Engineer: How does an antibody grip a site that mixes acidic side chains with a leucine, a tryptophan and a histidine? The target is antibiotic biosynthesis monooxygenase from Rhodobacterales: MGKVLLTGTMRCDADEVDAVLSLMAKHERLSQAESGCLSFELWQDELDPCSFHVNEVFRSERDFEAHQERTHSSDWGRVTRHMPRDFTKSTA

The starting Fv is: VH: QVQLQQSGPRLVRPSQTLSLTCAISGDSSTGSKKWFSWIRQSPSRGLEWLGRTLYESSEENKYAVSVESRITVNPDTSRNQFTLQLNSVTPEDTALYYCAREYQSPTPWIVFLFWGQGTLVTVSS VL: QSALTQPASVSGSPGQSITISCTGTSSDIVDDNGVHWYQQHPDKAPKVLLYENTKRGSGVSSRFSGSKSGNTASLTISGLQAEDQADYHCQSDLYGGGAVFGGGTKLTVL

Folding the sequences together gives this model.
Amino acid sequence: MGKVLLTGTMRCDADEVDAVLSLMAKHERLSQAESGCLSFELWQDELDPCSFHVNEVFRSERDFEAHQERTHSSDWGRVTRHMPRDFTKSTA
Amino acid sequence: QVQLQQSGPRLVRPSQTLSLTCAISGDSSTGSKKWFSWIRQSPSRGLEWLGRTLYESSEENKYAVSVESRITVNPDTSRNQFTLQLNSVTPEDTALYYCAREYQSPTPWIVFLFWGQGTLVTVSS
Amino acid sequence: QSALTQPASVSGSPGQSITISCTGTSSDIVDDNGVHWYQQHPDKAPKVLLYENTKRGSGVSSRFSGSKSGNTASLTISGLQAEDQADYHCQSDLYGGGAVFGGGTKLTVL
Repeated sequence: MGKVLLTGTMRCDADEVDAVLSLMAKHERLSQAESGCLSFELWQDELDPCSFHVNEVFRSERDFEAHQERTHSSDWGRVTRHMPRDFTKSTA
Repeated sequence: QVQLQQSGPRLVRPSQTLSLTCAISGDSSTGSKKWFSWIRQSPSRGLEWLGRTLYESSEENKYAVSVESRITVNPDTSRNQFTLQLNSVTPEDTALYYCAREYQSPTPWIVFLFWGQGTLVTVSS
Repeated sequence: QSALTQPASVSGSPGQSITISCTGTSSDIVDDNGVHWYQQHPDKAPKVLLYENTKRGSGVSSRFSGSKSGNTASLTISGLQAEDQADYHCQSDLYGGGAVFGGGTKLTVL
């Protein structure tokens, strides 16, 4: 019953970069405002404009699941759902 | 864009302490861990990594074995900079010194993305 | 005596291809480490050219390519141009933390 960590990279096509950039700030802000979100970071790769990295920490599995549910129904979720992800989930 | 501006003396006497400062500007990245390194370059040894610090804490600092007994790297967030101190210098410490900010990656690999302009430090009497 | 060995120099003519090797020689290097490459023109700081063996830095021409096989990474420059004349450094990670550079290779374009 420890914290949940999610790290990894999402990739988009070159013509999708502007759409992802336009939604990042709101997605980060809403995620950081969730009561169970201890840390949420989202940034564009400094060397590959099509890569976007996350570091996320949640208080519990239940809080992580609540985040996933809200994300799925958000504008971020709708726009980015199809994009390949290489994420690692762990507990600490 | 990230810019690194170095300052410090160009001549240091043997047995003294070499001190350099690296001022950071234009770093708008939001990633949590920002690593900064010192690297030096000489004709005899080429590029040589010396040590690294996180911007917000020196608790996880790592130093090259060759200098670990003499080196300190300190972040100074109040001045948006970090420093190098190398004690007990000899002429073999004469080199072109660079500071660098590492690429922010989810992988543990170290890549030096942004570099300062370099400071040539001569250790001589 | 770097843990990464590079040839001291290579040369080529405009339009030709050249390859610079970088070979690990120490057990202190992380087994699955990526190799990164820096280009350094005279009186300039090094600049990331390739990272993680094959990935190009921002704005780097596709004439620059990289590979790794076993303990040897390679940088290949195709269609050699006068502005490619520079020093080239490879770099990787040390087991236990930190970084190590190769000795550097001076490329002369004749």

Analyst: Every structure and binding outcome here is computed, not measured. H: and L: mark the binder's heavy and light chains, each numbered sequentially; unprefixed residues are the target's.

Engineer: Say we put in H:Q104F, L:Y51T and L:S58G. Gain, loss or no real change?

Analyst: No real change is predicted, so the start remains the incumbent. In CDR-H3, H:Phe104 keeps the backbone hydrogen bond to Glu46 and moves its packing to Trp43. Framework L:Thr51 nearly releases Leu47, while L:Gly58 in CDR-L2 bonds to that leucine's backbone. These shifts may cancel.

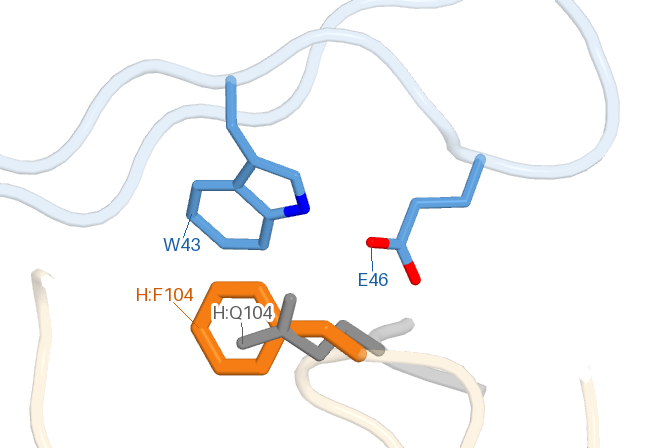
H:Q104F beside Trp43 and Glu46, with the old side chain gray, the new orange and the target blue. Here and below, any dashes link polar atoms that lie close in one sampled model; a bond that most other predictions lack is treated as absent in the text.

Engineer: Would you expect H:P106E to destabilise the complex?

Analyst: No, predicted stability is similar, and the proline stays. This CDR-H3 glutamate still rests against His53, adding a hydrogen bond to it and contact with Gly8, but H:Tyr103 loses its packing against Glu46.

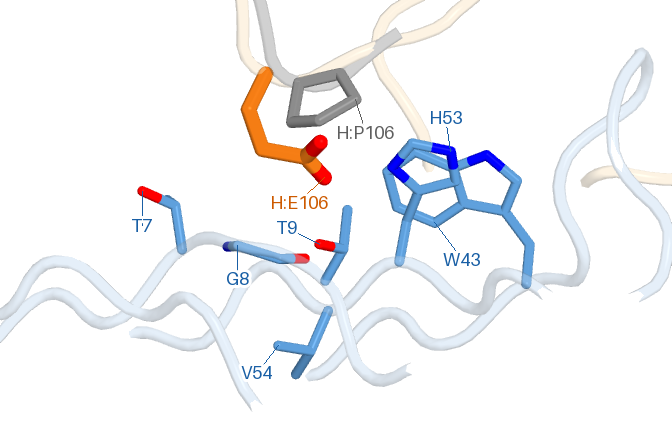
H:P106E near Gly8 and His53.

Engineer: How does H:Y103R look?

Analyst: Promising: predicted binding improves, making this the incumbent. The CDR-H3 tyrosine hydrogen-bonds to Asp45 and lies along the loop through Leu47. Arginine keeps the Leu47 contact and forms a salt bridge with Asp45, so its charge probably suits this acidic loop better.

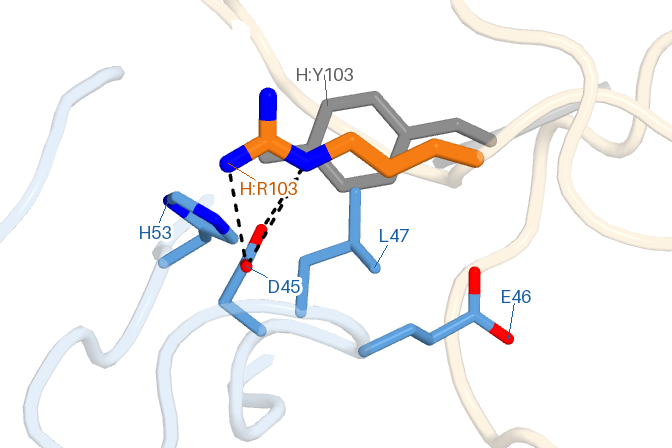
H:Y103R beside Asp45, Glu46 and Leu47.

Engineer: Do H:S32Y and H:R103N give better affinity than the incumbent has?

Analyst: No, poorer predicted affinity. In CDR-H1, H:Tyr32 trades serine's side-chain hydrogen bond to Glu41 for contact with Trp43 and Asn55. H:Asn103 keeps Leu47 but loses the Asp45 salt bridge. Either could contribute.

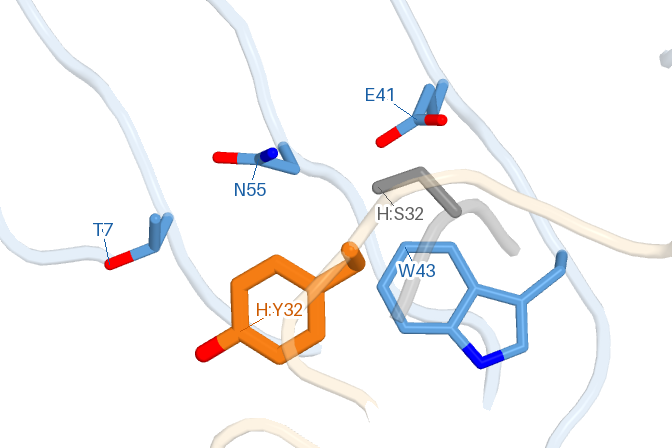
H:S32Y among Glu41, Trp43 and Asn55.

Engineer: Is binding impaired by H:S29H with H:S105Y?

Analyst: No, it's predicted to be preserved, and neither is adopted. Both serines only graze the target. H:His29 makes no lasting contact, and H:Tyr105 leans on His53 without evident benefit.

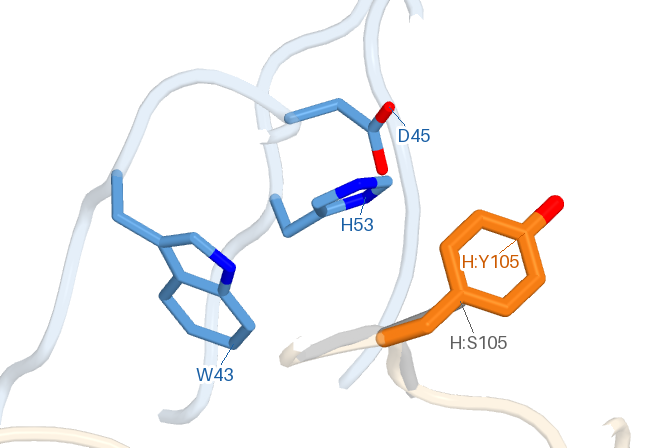
H:S105Y near Trp43 and His53.

Engineer: Classify binding with H:S105Q, H:L113H and L:Y51W: increased, decreased or unchanged?

Analyst: Sharply decreased in the prediction, with no reliable pose to inspect. In the incumbent, H:Leu113 of CDR-H3 and L:Tyr51 both touch Leu47, so added polarity or bulk there may disturb the fit.

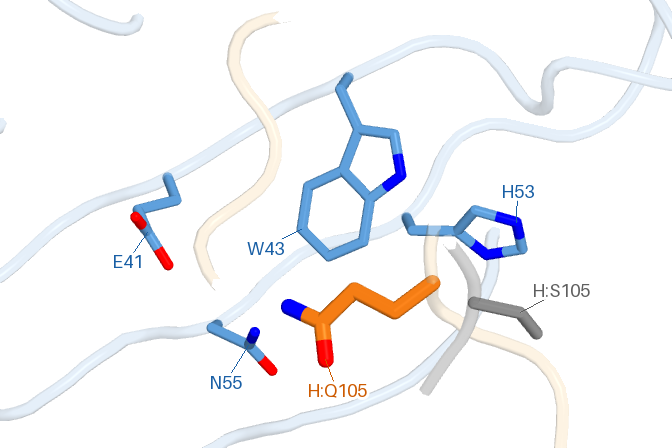
H:S105Q overlaid on the earlier pose, near Trp43 and His53.

Engineer: Say we introduce H:R101L and H:S105G. Gain, loss or neither?

Analyst: A large predicted loss, and the binder's placement is uncertain. Leucine cannot replace the salt bridge from H:Arg101 to Glu46, and glycine may loosen CDR-H3.

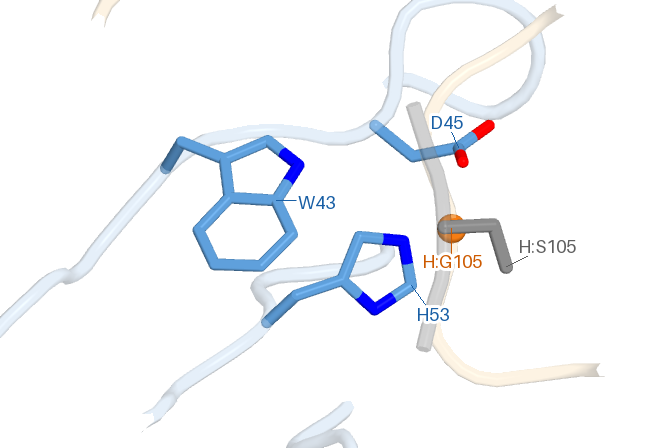
H:S105G overlaid on the earlier pose, near Trp43, Asp45 and His53.

Engineer: Would H:S32Q, H:R103K and H:Q104S destabilise the complex?

Analyst: Yes, severe destabilisation is expected. The original residues bond to Glu41, Asp45 and Glu46 respectively, but without a trustworthy pose I can't tell which interactions fail.

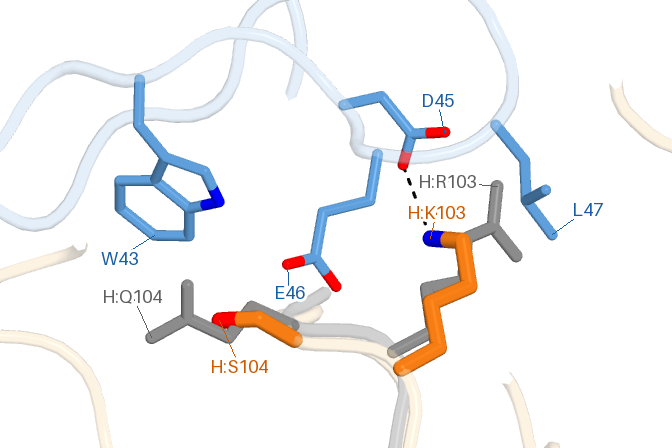
H:R103K and H:Q104S beside Asp45 and Glu46.

Engineer: How do H:R103L and L:Y51M look?

Analyst: Poor; modelled binding deteriorates. Both new side chains still reach Leu47, though H:Leu113 no longer does. H:Leu103 touches Glu46 but gives up the Asp45 salt bridge, suggesting that packing cannot replace that charge.

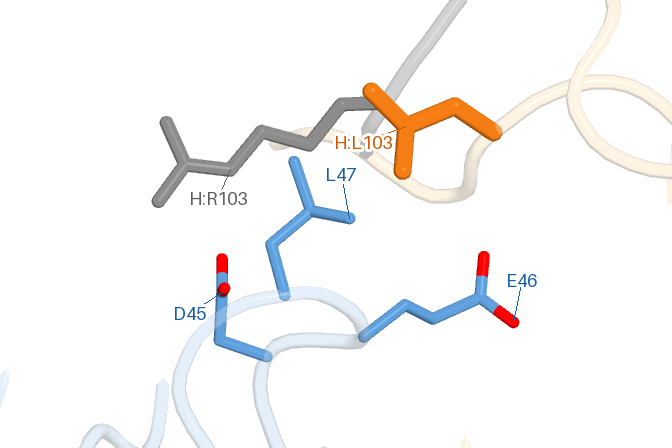
H:R103L beside Asp45, Glu46 and Leu47.

Engineer: Does pairing H:R101K with L:Y51M improve affinity?

Analyst: No, predicted affinity is far poorer, with no dependable pose. Lysine keeps the charge, but Glu46 may prefer arginine's reach and multiple hydrogen-bond donors. Removing the tyrosine ring from Leu47 could also matter.

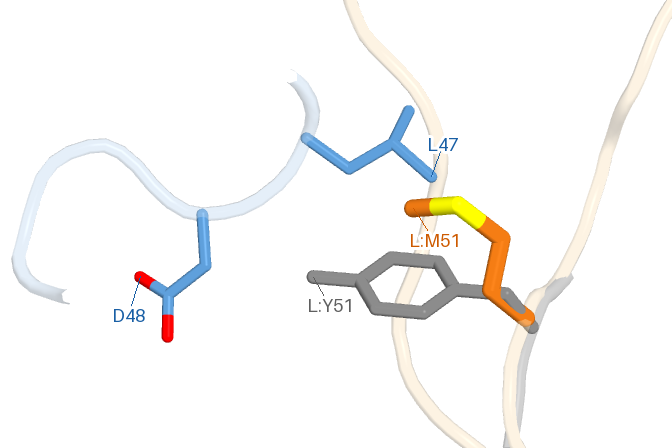
L:Y51M overlaid on the earlier pose, beside Leu47 and Asp48.

Engineer: Is binding impaired by H:L113V with L:G57P?

Analyst: Not at all; it's predicted to be enhanced, and both carry forward. The smaller H:Val113 leaves Glu46 but holds Leu47. In CDR-L2, L:Pro57 meets Leu47, where glycine has no stable contact. L:Val48 also reaches Leu47, H:Phe114 meets Glu46, and H:Thr30 hydrogen-bonds to Glu28. Better enclosure of the leucine is a plausible reason, though neither substitution is isolated.

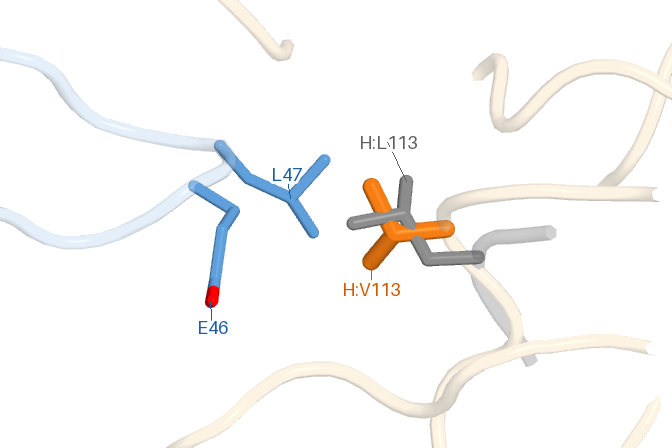
H:L113V beside Glu46 and Leu47.

Engineer: Classify the effect of H:R103K, H:P106N and L:P57L.

Analyst: Computed binding is greatly decreased. H:Lys103 still pairs with Asp45, and L:Leu57 still touches Leu47. H:Asn106 swaps Gly8 and His53 for Trp43 and hydrogen bonds to Val54 and Asn55. H:Phe114 leaves Glu46, and L:Ser58 loses a backbone bond to Leu47. These contacts only partly explain such a drop.

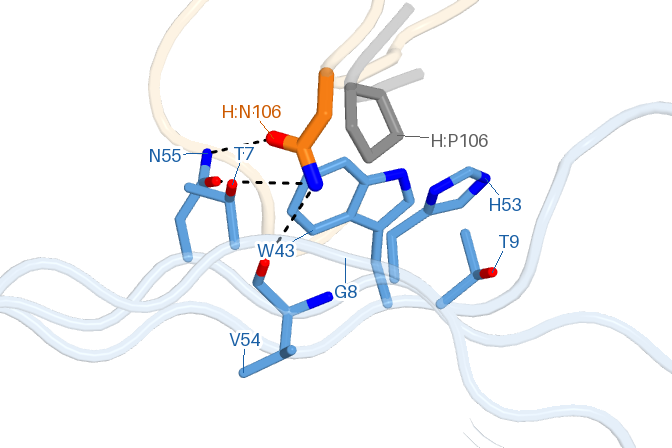
H:P106N among Trp43, His53, Val54 and Asn55.

Engineer: Say we add H:G31S, H:V113A and L:V30R. Gain, loss or no real change?

Analyst: A predicted gain, and all three join the incumbent. H:Ser31 hydrogen-bonds to Glu41, which glycine only skims, while H:Ser32 loses its bonds there and H:Thr30 releases Glu28. H:Ala113 scarcely reaches Leu47, and position L:30 in CDR-L1 has no consistent contact either way. The source of the gain is unclear.

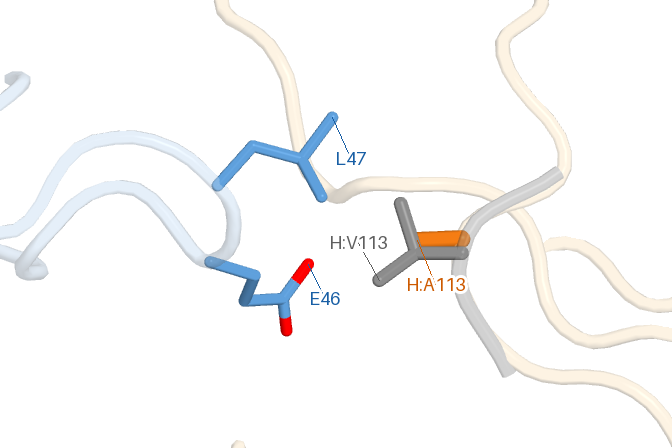
H:V113A beside Glu46 and Leu47.

Engineer: Would you expect H:R103N with H:S105I to destabilise the complex?

Analyst: Yes, greatly, by prediction. H:Asn103 keeps Leu47 but reduces the Asp45 salt bridge to a hydrogen bond, while H:Ile105, like serine, only brushes the target. The missing charge is a likely contributor.

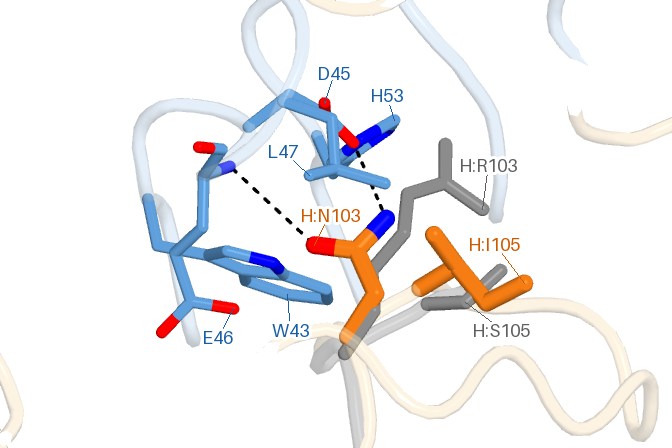
H:R103N and H:S105I near Trp43, Asp45 and Leu47.

Engineer: How do H:R103Y and H:Q104N look?

Analyst: Very poor; predicted binding falls steeply. Tyrosine offers Asp45 a hydrogen bond in place of the salt bridge. The shorter H:Asn104 keeps its backbone bond to Glu46 but loses Trp43, as does H:Pro106, and H:Ser31 loses its bond to Glu41.

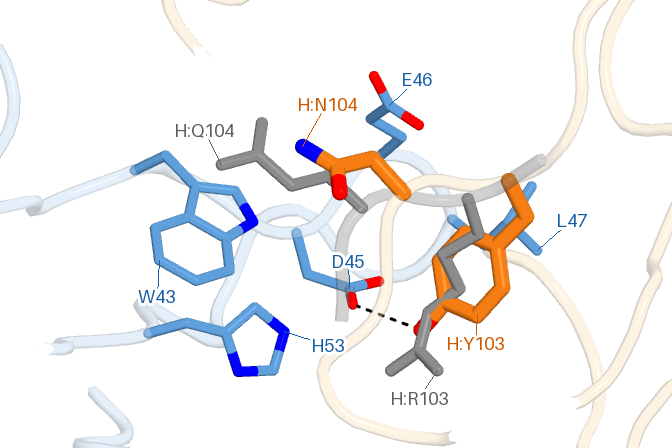
H:R103Y and H:Q104N near Trp43, Asp45 and Glu46.

Engineer: Do H:S32N and H:R101S give better affinity?

Analyst: No, poorer modelled affinity. Position H:32 stays marginal at Glu41, and H:Ser101 loses the Glu46 salt bridge. H:Lys34 pairs with Glu46 instead and H:Lys33 contacts Glu41, perhaps softening the loss.

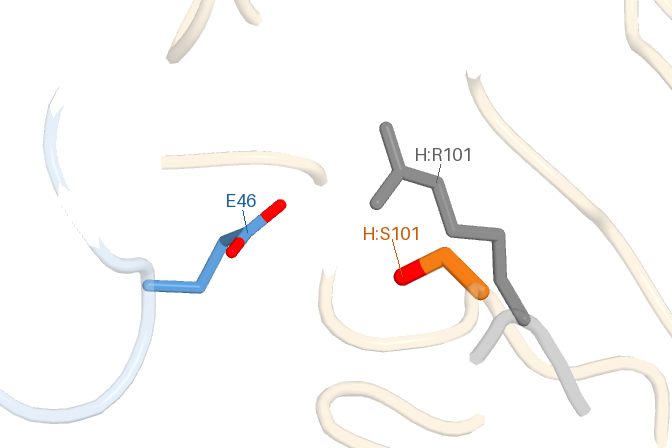
H:R101S beside Glu46.

Engineer: Is binding impaired by H:P106N alone?

Analyst: No, it's preserved in the prediction, and the incumbent stands. Asparagine keeps Trp43 and exchanges His53 contact for a hydrogen bond to Val54's backbone. That points to H:R103K or L:P57L in the earlier triple variant, although the background differs.

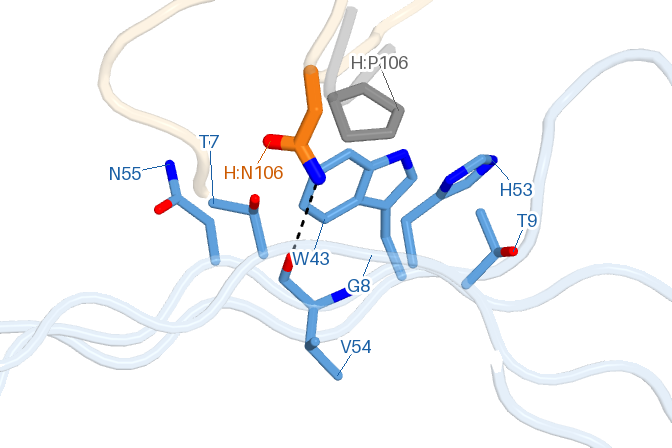
H:P106N near Trp43, His53 and Val54.

Engineer: Classify the effect of H:S31N, H:A113Y and L:Y51V.

Analyst: Predicted binding is strongly decreased, and the pose shifts. H:Asn31 loses the Glu41 bond, and L:Val51 falls short of Leu47. H:Tyr113 engages Asp45 and Leu47 while H:Arg103 loses both, suggesting that the bulky ring displaces the arginine.

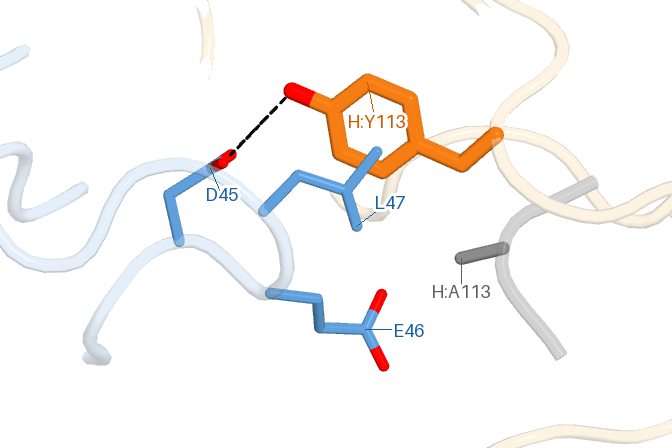
H:A113Y beside Asp45, Glu46 and Leu47.

Engineer: Which design comes out best overall?

Analyst: The one carrying H:G31S, H:Y103R, H:L113A, L:V30R and L:G57P. It is predicted to bind far better than the start, with a confidently modelled interface: VH: QVQLQQSGPRLVRPSQTLSLTCAISGDSSTSSKKWFSWIRQSPSRGLEWLGRTLYESSEENKYAVSVESRITVNPDTSRNQFTLQLNSVTPEDTALYYCARERQSPTPWIVFAFWGQGTLVTVSS VL: QSALTQPASVSGSPGQSITISCTGTSSDIRDDNGVHWYQQHPDKAPKVLLYENTKRPSGVSSRFSGSKSGNTASLTISGLQAEDQADYHCQSDLYGGGAVFGGGTKLTVL

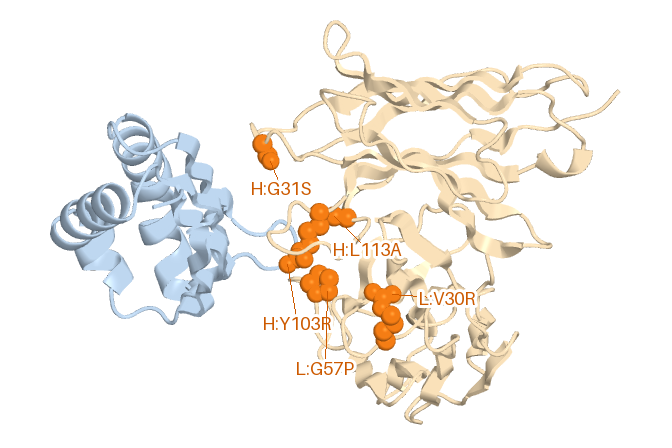
The final complex, with the target pale blue, the binder pale orange and side chains that differ from the start as orange spheres.

Engineer: What does this target want from a binder?

Analyst: The predictions favor two arginines facing the acidic loop: H:Arg101 for Glu46 and H:Arg103 for Asp45. They also favor nonpolar packing around Leu47 from L:Val48, L:Tyr51 and L:Pro57, with a backbone bond from L:Ser58 and a small side chain at H:113. H:Gln104 makes backbone bonds to Trp43 and Glu46, H:Phe114 rests against Glu46, and H:Ser31 hydrogen-bonds to Glu41. H:Pro106 covers Trp43 and His53, though glutamate and asparagine are tolerated there.

They argue against replacing either arginine, even with lysine, or placing a ring at H:113, although those warnings rest largely on variants with several substitutions. Extra contacts appear to be a poor trade for either salt bridge.